Designing a minibinder against a Chitinophaga DUF2147 protein

The target is a DUF2147 domain-containing protein from Chitinophaga, and the sequence used here may represent just one domain of it.

Target sequence: MKISMQRGVAMLTLILGLFSTNAFSQSPDKINGEWINDQHDKKILFHKAGDGTYEGEMIWSKETKAKPGQTIIKGLKYKDNKYTGGQLYLPARDEWVKCSAVLKNDNTLEITGSKSMFSKTVTWTK

Starting binder, 63 residues: ETELERARKMGSSRESQENHIKVMMRLAKNGTPEEREESLALMREAYDFLGPEIFAELVAAAQ

In silico complex, binder last:
């Protein structure tokens, strides 16, 4: 009659595991994955780097000058529903500029590049 | 309060960029030689960064 007690503990552990899994569906990691820009001529792959920041690689570009897999976004830190403090590489200028991003929903990401008093926002989707 | 509403309150959006272009155009016209050189260089940088469409929109709004 002790076997039913062990099964009860296992069921409780499974239920707690399911709740923990749902809690791990954190908003910050939703940036991870593949995105395509509004012009449909570039794809970027986001992932979390070893230092806890988010990075993006250009995995496809209609322009053949970009090297596939090159990191073009780095150093994004999540705070208050925003990704800030990053840098964006502009291949045509061979230059890094300031970068931020906002995840509008699970399928819409706004990435903003800034230099001096000027900024440009591009919408990405998945 | 949305992020768009916050940006409008801070004036960091299109209006701020239009005002910056207006200042650079005024300095290019009426500034010292050093101010003219710097403002023209900054407008070139803005053109290169924003692209021709957005830059033209800012110049038109600044006039």
């Amino acid at each position: 009659m002790k076997i039913s007690m062990q099964r009860g503990v296992a069921m409780l552990t499974l239920i707690l595991g399911l709740f923990s899994t749902n809690a791990f569906s954190q908003s910050p990691d939703k940036i991870n994955g593949e995105w395509i820009n509004d012009q449909h001529d570039k794809k970027i792959l986001f992932h979390k780097a070893g230092d806890g920041t988010y990075e993006g690689e250009m995995i496809w570009s209609k322009e053949t000058k970009a090297k596939p897999g090159q990191t073009i976004i780095k150093g994004l830190k999540y705070k208050d529903n925003k990704y800030t403090g990053g840098q964006l590489y502009l291949p045509a200028r061979d230059e890094w500029v300031k970068c931020s991003a906002v995840l509008k929903n699970d399928n819409t990401l706004e990435i903003t590049g800034s230099k001096s008093m000027f900024s440009k926002t591009v919408t990405w989707t998945k | 309060e949305t992020e768009l509403e916050r940006a409008r309150k801070m004036g960091s959006s299109r209006e701020s960029q239009e005002n910056h272009i207006k200042v650079m155009m005024r300095l290019a016209k009426n500034g010292t030689p050093e101010e003219r050189e710097e403002s023209l260089a900054l407008m070139r940088e803005a053109y290169d960064f924003l692209g021709p469409e957005i830059f033209a929109e800012l110049v038109a709004a600044a006039q």

The site on the target consists mostly of strand residues: L90, V97, G113 to K115, and F118 to K120. S116 and M117 form a loop between the latter two stretches, and R93 lies in a helix. All structures and binding effects described here are computed, and none has been checked by experiment.

Each round changes the template, meaning the best design so far, and is judged against it. Changes are always in the binder. The first template is the starting design, which the modeling cannot place reliably on the target, so its residues have no contacts that can be trusted.

Round 1. S16V replaces a small polar residue in binder helix 2 with a branched hydrophobic one. Predicted affinity stays about the same. V16 makes no consistent contact with the target, which may be why the added hydrophobic surface gains nothing. The template keeps S16.

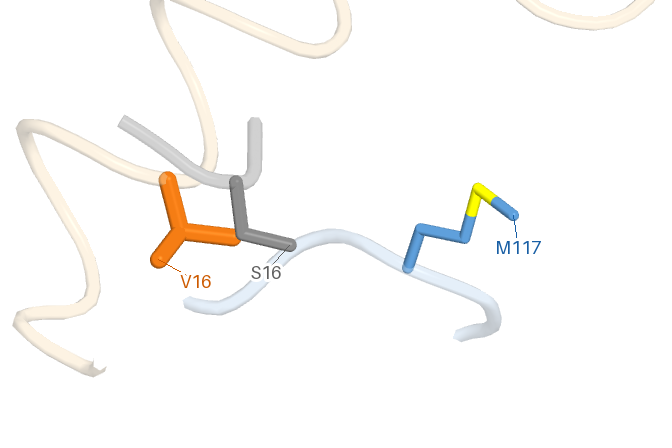
S16V is shown near target M117, with the old side chain in gray, the new one in orange and target residues in blue. Dashes in these pictures mark polar contacts in a single prediction; only those that persist from model to model count as bonds in the text.

Round 2. H20L swaps a polar ring in helix 2, with no established partner, for an aliphatic side chain. The variant is predicted to bind about as well as the template. Its placement remains uncertain, so there are no contacts to interpret, and the change is set aside.

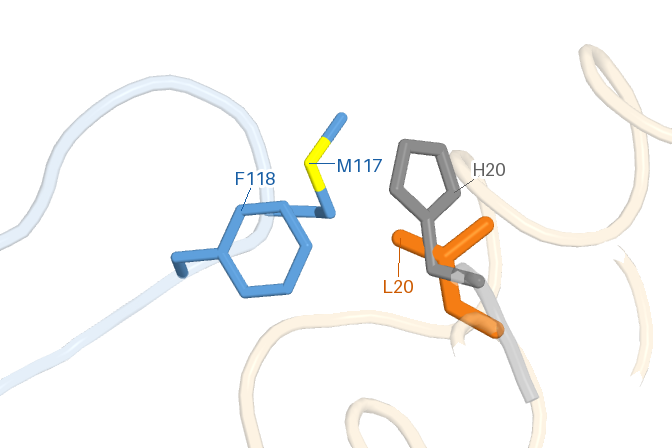
H20L is shown with target M117 and F118.

Round 3. Q17R adds a positive charge to helix 2, F49V removes an aromatic ring from helix 3, and L58N makes a position in helix 4 polar. Predicted affinity decreases. The binder still has no dependable position on the target. Losing two large hydrophobic side chains could be the cost, but the three effects cannot be separated. None is kept.

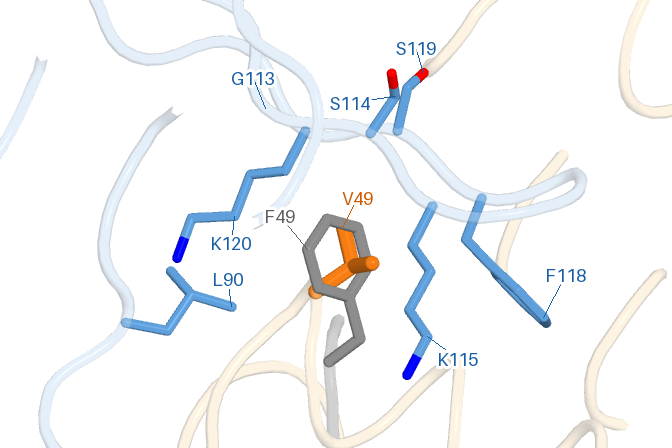
F49V is shown with target L90, G113 to K115 and F118 to K120.

Round 4. R6H puts a shorter, mostly uncharged side chain in place of an arginine in helix 1. There is little difference in predicted affinity. H6 finds no lasting partner on the target, consistent with a position that contributes little, and R6 stays.

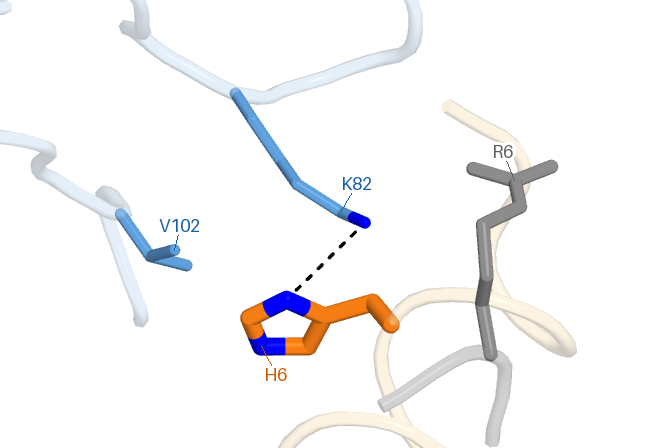
R6H is shown with target K82 and V102, with the old binder overlaid on the new pose.

Round 5. A46W replaces a methyl group in helix 3 with the largest aromatic side chain. This design is predicted to bind worse. Tryptophan may be too bulky here, although there is no reliable model of the complex to confirm it. The template retains A46.

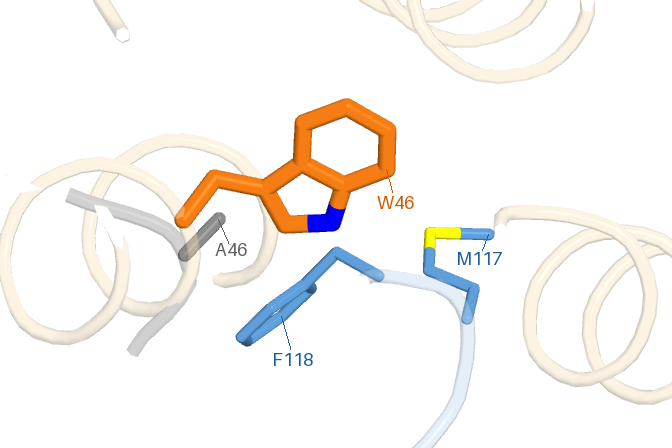
A46W is shown with target M117 and F118.

Round 6. Q17I removes an amide from helix 2, while F49Y adds a hydroxyl to the ring in helix 3. Together they decrease predicted affinity. The binding arrangement is still unresolved, leaving no structural explanation and no way to assign the loss to either change. Both are dropped.

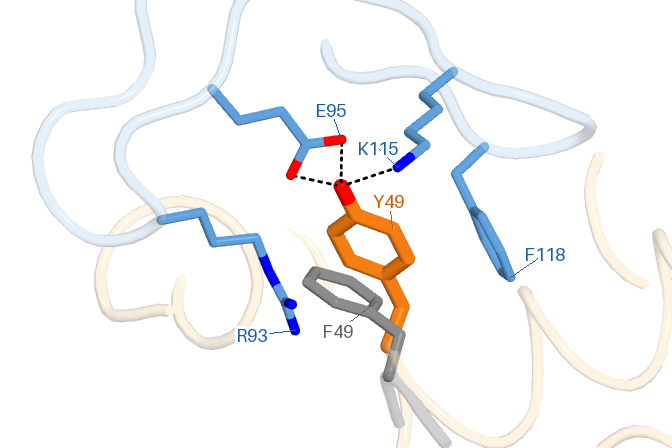
F49Y is shown with target R93, E95, K115 and F118, with the old binder overlaid on the new pose.

Round 7. A46M lengthens a side chain in helix 3, and I54E introduces a negative charge at a hydrophobic position in helix 4. The pair is predicted to bind worse than the template and is discarded. Again the binder cannot be placed with confidence. Crowding at position 46 would fit round 5, but the glutamate could equally be responsible.

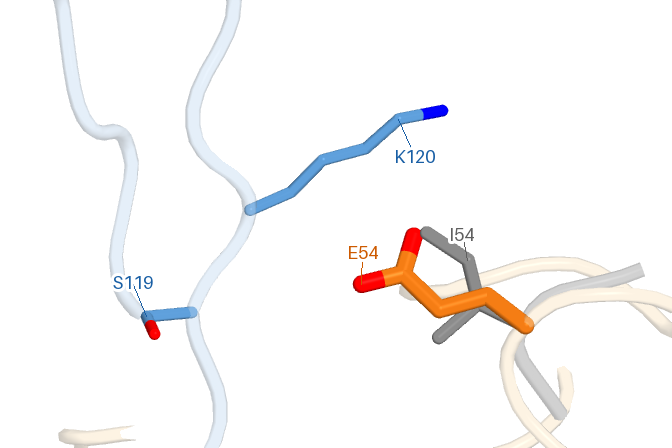
I54E is shown with target S119 and K120.

Round 8. I21V shortens a side chain in helix 2, while in helix 3 D48S removes a charge and L50Y brings in an aromatic ring. Predicted affinity decreases. With no trustworthy contacts before or after, the cause is unclear, and the starting design remains the template.

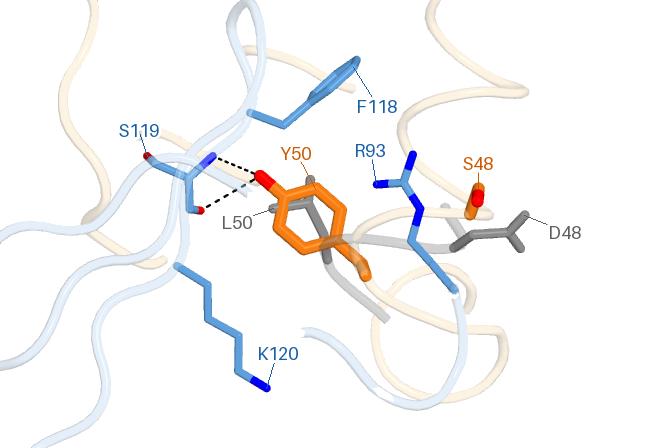
L50Y and D48S are shown with target R93 and F118 to K120.

Round 9. S12I replaces a serine that has no established contacts, in the loop between helices 1 and 2, with a branched hydrophobic residue. The design is predicted to bind better. It now adopts a well-defined position, with I12 against target M117 and F118 and a backbone hydrogen bond to target S119. Isoleucine probably gives these two nonpolar side chains a surface to bury against that serine cannot offer. S12I enters the template.

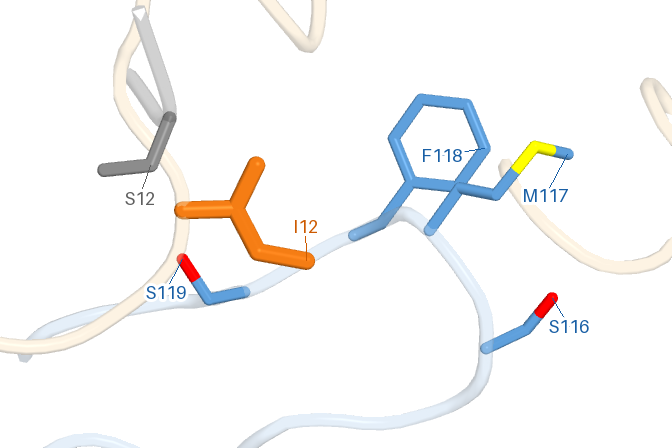
S12I is shown with target S116, M117, F118 and S119.

Round 10. E45R and L50R place two arginines in helix 3. In the template, E45 forms a salt bridge with target K115, while L50 rests on target F118 and makes a backbone hydrogen bond to target K120. Predicted affinity decreases sharply, and the binder loses its defined placement. R45 would face a like charge, and R50 would bring a charge to a nonpolar contact near another lysine. Either could account for the loss, and neither is kept.

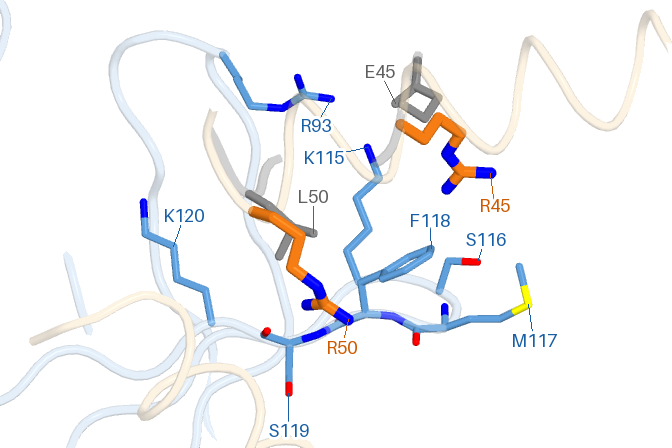
E45R and L50R are shown with target R93 and K115 to K120, with the variant overlaid on the earlier design's pose.

Round 11. Q17I is now made alone. Binder Q17 lies against target F118 and hydrogen bonds to both the backbone and the side chain of target S119. The variant is predicted to bind much worse, and no reliable complex emerges. Isoleucine can supply nonpolar surface but cannot make those hydrogen bonds, so the amide likely helps hold the binder in register. This fits the losses in rounds 3 and 6, although other changes accompanied the replacement of Q17 there. Q17 stays.

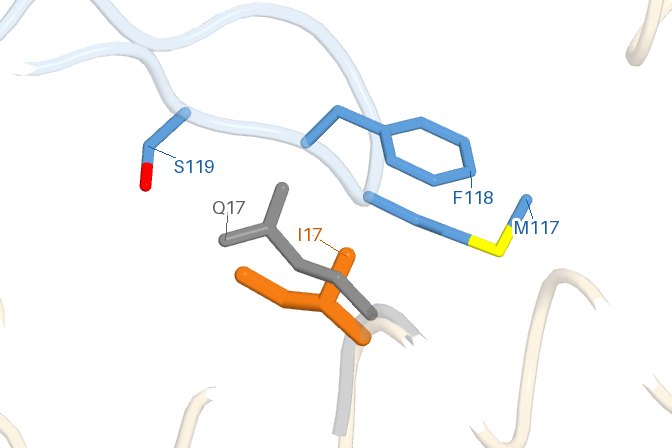
Q17I is shown with target M117, F118 and S119, with the variant overlaid on the earlier design's pose.

Round 12. A7L enlarges a helix 1 residue that only grazes target K82, and N19H replaces a helix 2 residue with no regular target contact. Predicted affinity increases greatly. L7 just brushes target M117 and H19 still has no steady partner, but the surrounding interface shifts. Binder R8 and L42 now pack against M117, I12 trades its contact with target F118 for packing on S119, and binder M10 leaves target K82 and V102. Fuller enclosure of the methionine may explain the gain, though it cannot be credited to either change alone. Both are carried forward.

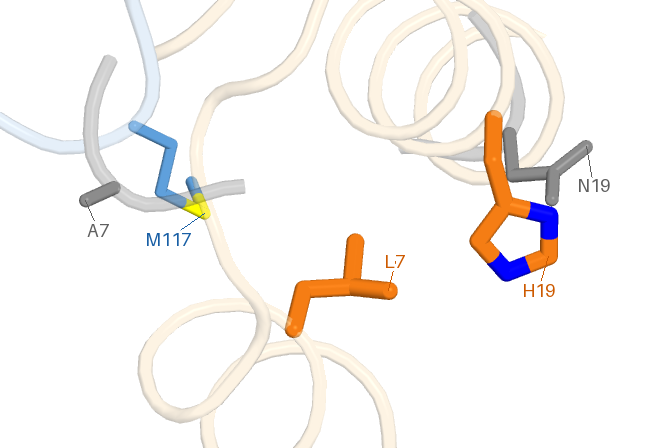
A7L and N19H are shown with target M117, with the old binder overlaid on the new pose.

Round 13. M24I puts a branched side chain in helix 2, where the methionine lies against target M117 and F118. The result is predicted to bind worse. I24 hardly reaches either residue. Binder H20 and L58 also lose their packing on F118, and I12 regains that contact but loses its backbone hydrogen bond to target S119. Methionine's length and flexibility seem to matter here, beyond hydrophobicity alone. M24 is retained.

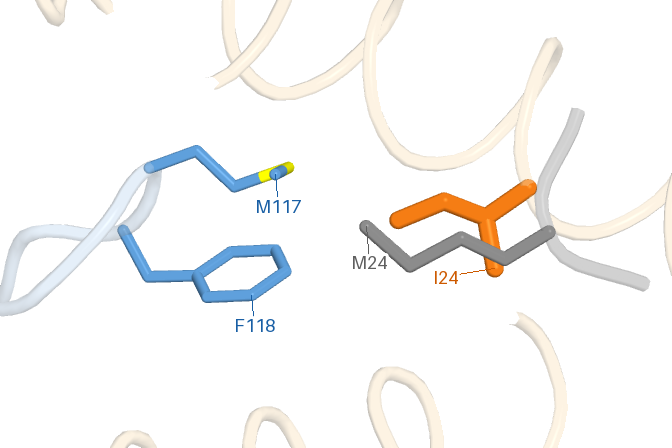
M24I is shown with target M117 and F118.

Round 14. H20K exchanges a helix 2 histidine that packs on target M117 and F118 for a long, positively charged side chain. Predicted affinity is essentially unchanged. K20 packs on M117 and hydrogen bonds to its backbone, but it no longer covers F118, and binder I12 loses contact with M117. The new bond may simply offset the lost packing. The template keeps H20.

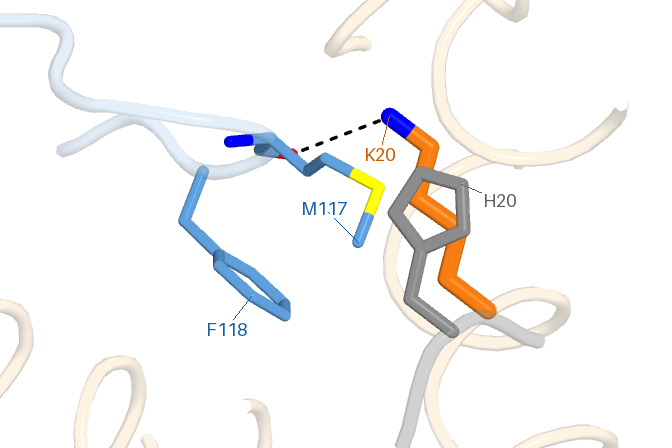
H20K is shown with target M117 and F118.

Round 15. G11P stiffens the loop next to I12, H20A removes the ring that packs on target M117 and F118, and Y47R adds a charge to helix 3. Neither G11 nor Y47 touches the target consistently. With all three, predicted affinity increases. P11 and R47 also lack steady contacts, and A20 only skims M117 and F118. Binder I12 returns to F118 while giving up its packing and hydrogen bond with target S119, and Q17 loses its bond to the S119 side chain. These contacts do not readily explain the gain. Proline may preorganize the loop, but no variant tests it alone. All three changes join the template.

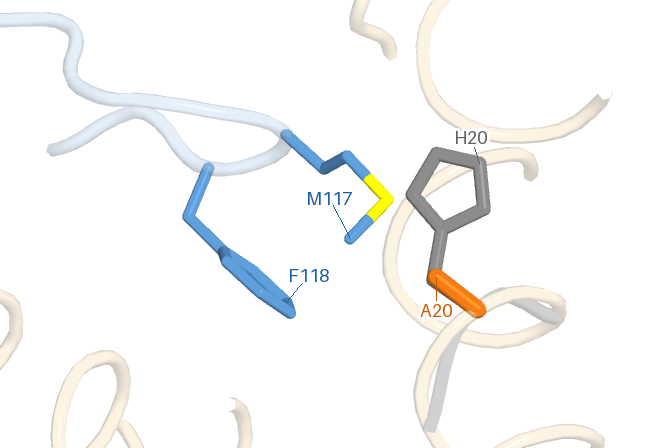
H20A is shown with target M117 and F118.

Round 16. L42R and F49V in helix 3 are combined with L58W in helix 4. Binder L42 packs on target M117 and L58 on target F118, while F49 spreads across target L90, V97, S114, K115, F118 and S119. The design is predicted to bind far worse and no longer has a dependable position. A charge beside M117, a gap where the ring lay and extra bulk at F118 are all plausible causes, but their shares are unknown. The changes are rejected.

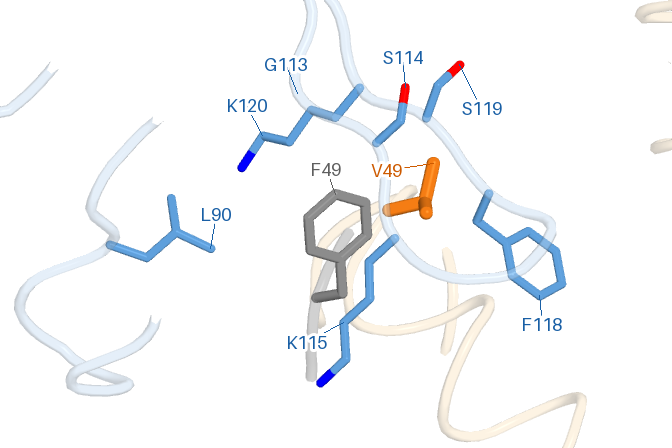
F49V is shown with target L90, G113 to K115 and F118 to K120, with the variant overlaid on the earlier design's pose.

The best design overall is the template from round 15, carrying A7L, G11P, S12I, N19H, H20A and Y47R. It is predicted to bind far better than the starting design, with a confidently modeled interface.

Final binder: ETELERLRKMPISRESQEHAIKVMMRLAKNGTPEEREESLALMREARDFLGPEIFAELVAAAQ

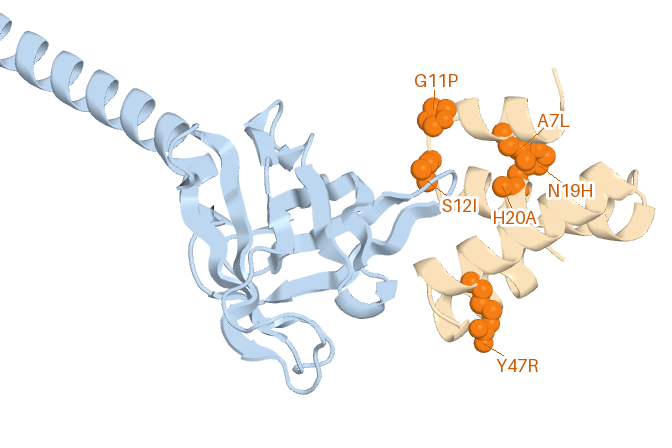
The whole final complex is shown with the target in pale blue, the binder in pale orange and side chains that differ from the start as orange spheres.

The predictions favor a binder that surrounds target M117 and F118 with mostly nonpolar surface. Binder L7, R8 and L42 pack on M117, while I21, A46, L50 and L58 pack on F118. I12 and M24 reach both, and single changes support a hydrophobic residue at 12 and a long, flexible one at 24. Binder F49 extends the interface over the target's strands toward L90 and V97, and I54 rests on target K120. Polar anchoring comes from binder Q17, whose amide bonds to the target S119 backbone, and from a backbone hydrogen bond between binder L50 and target K120. Position 20 appears tolerant of quite different side chains.

The clearest changes to avoid, by these predictions, are isoleucine at 17 or 24 and tryptophan at 46. Evidence from combined changes also argues, less firmly, for keeping phenylalanine at 49 and aliphatic residues at 42, 50, 54 and 58, and against bringing positive charge close to target K115 and K120.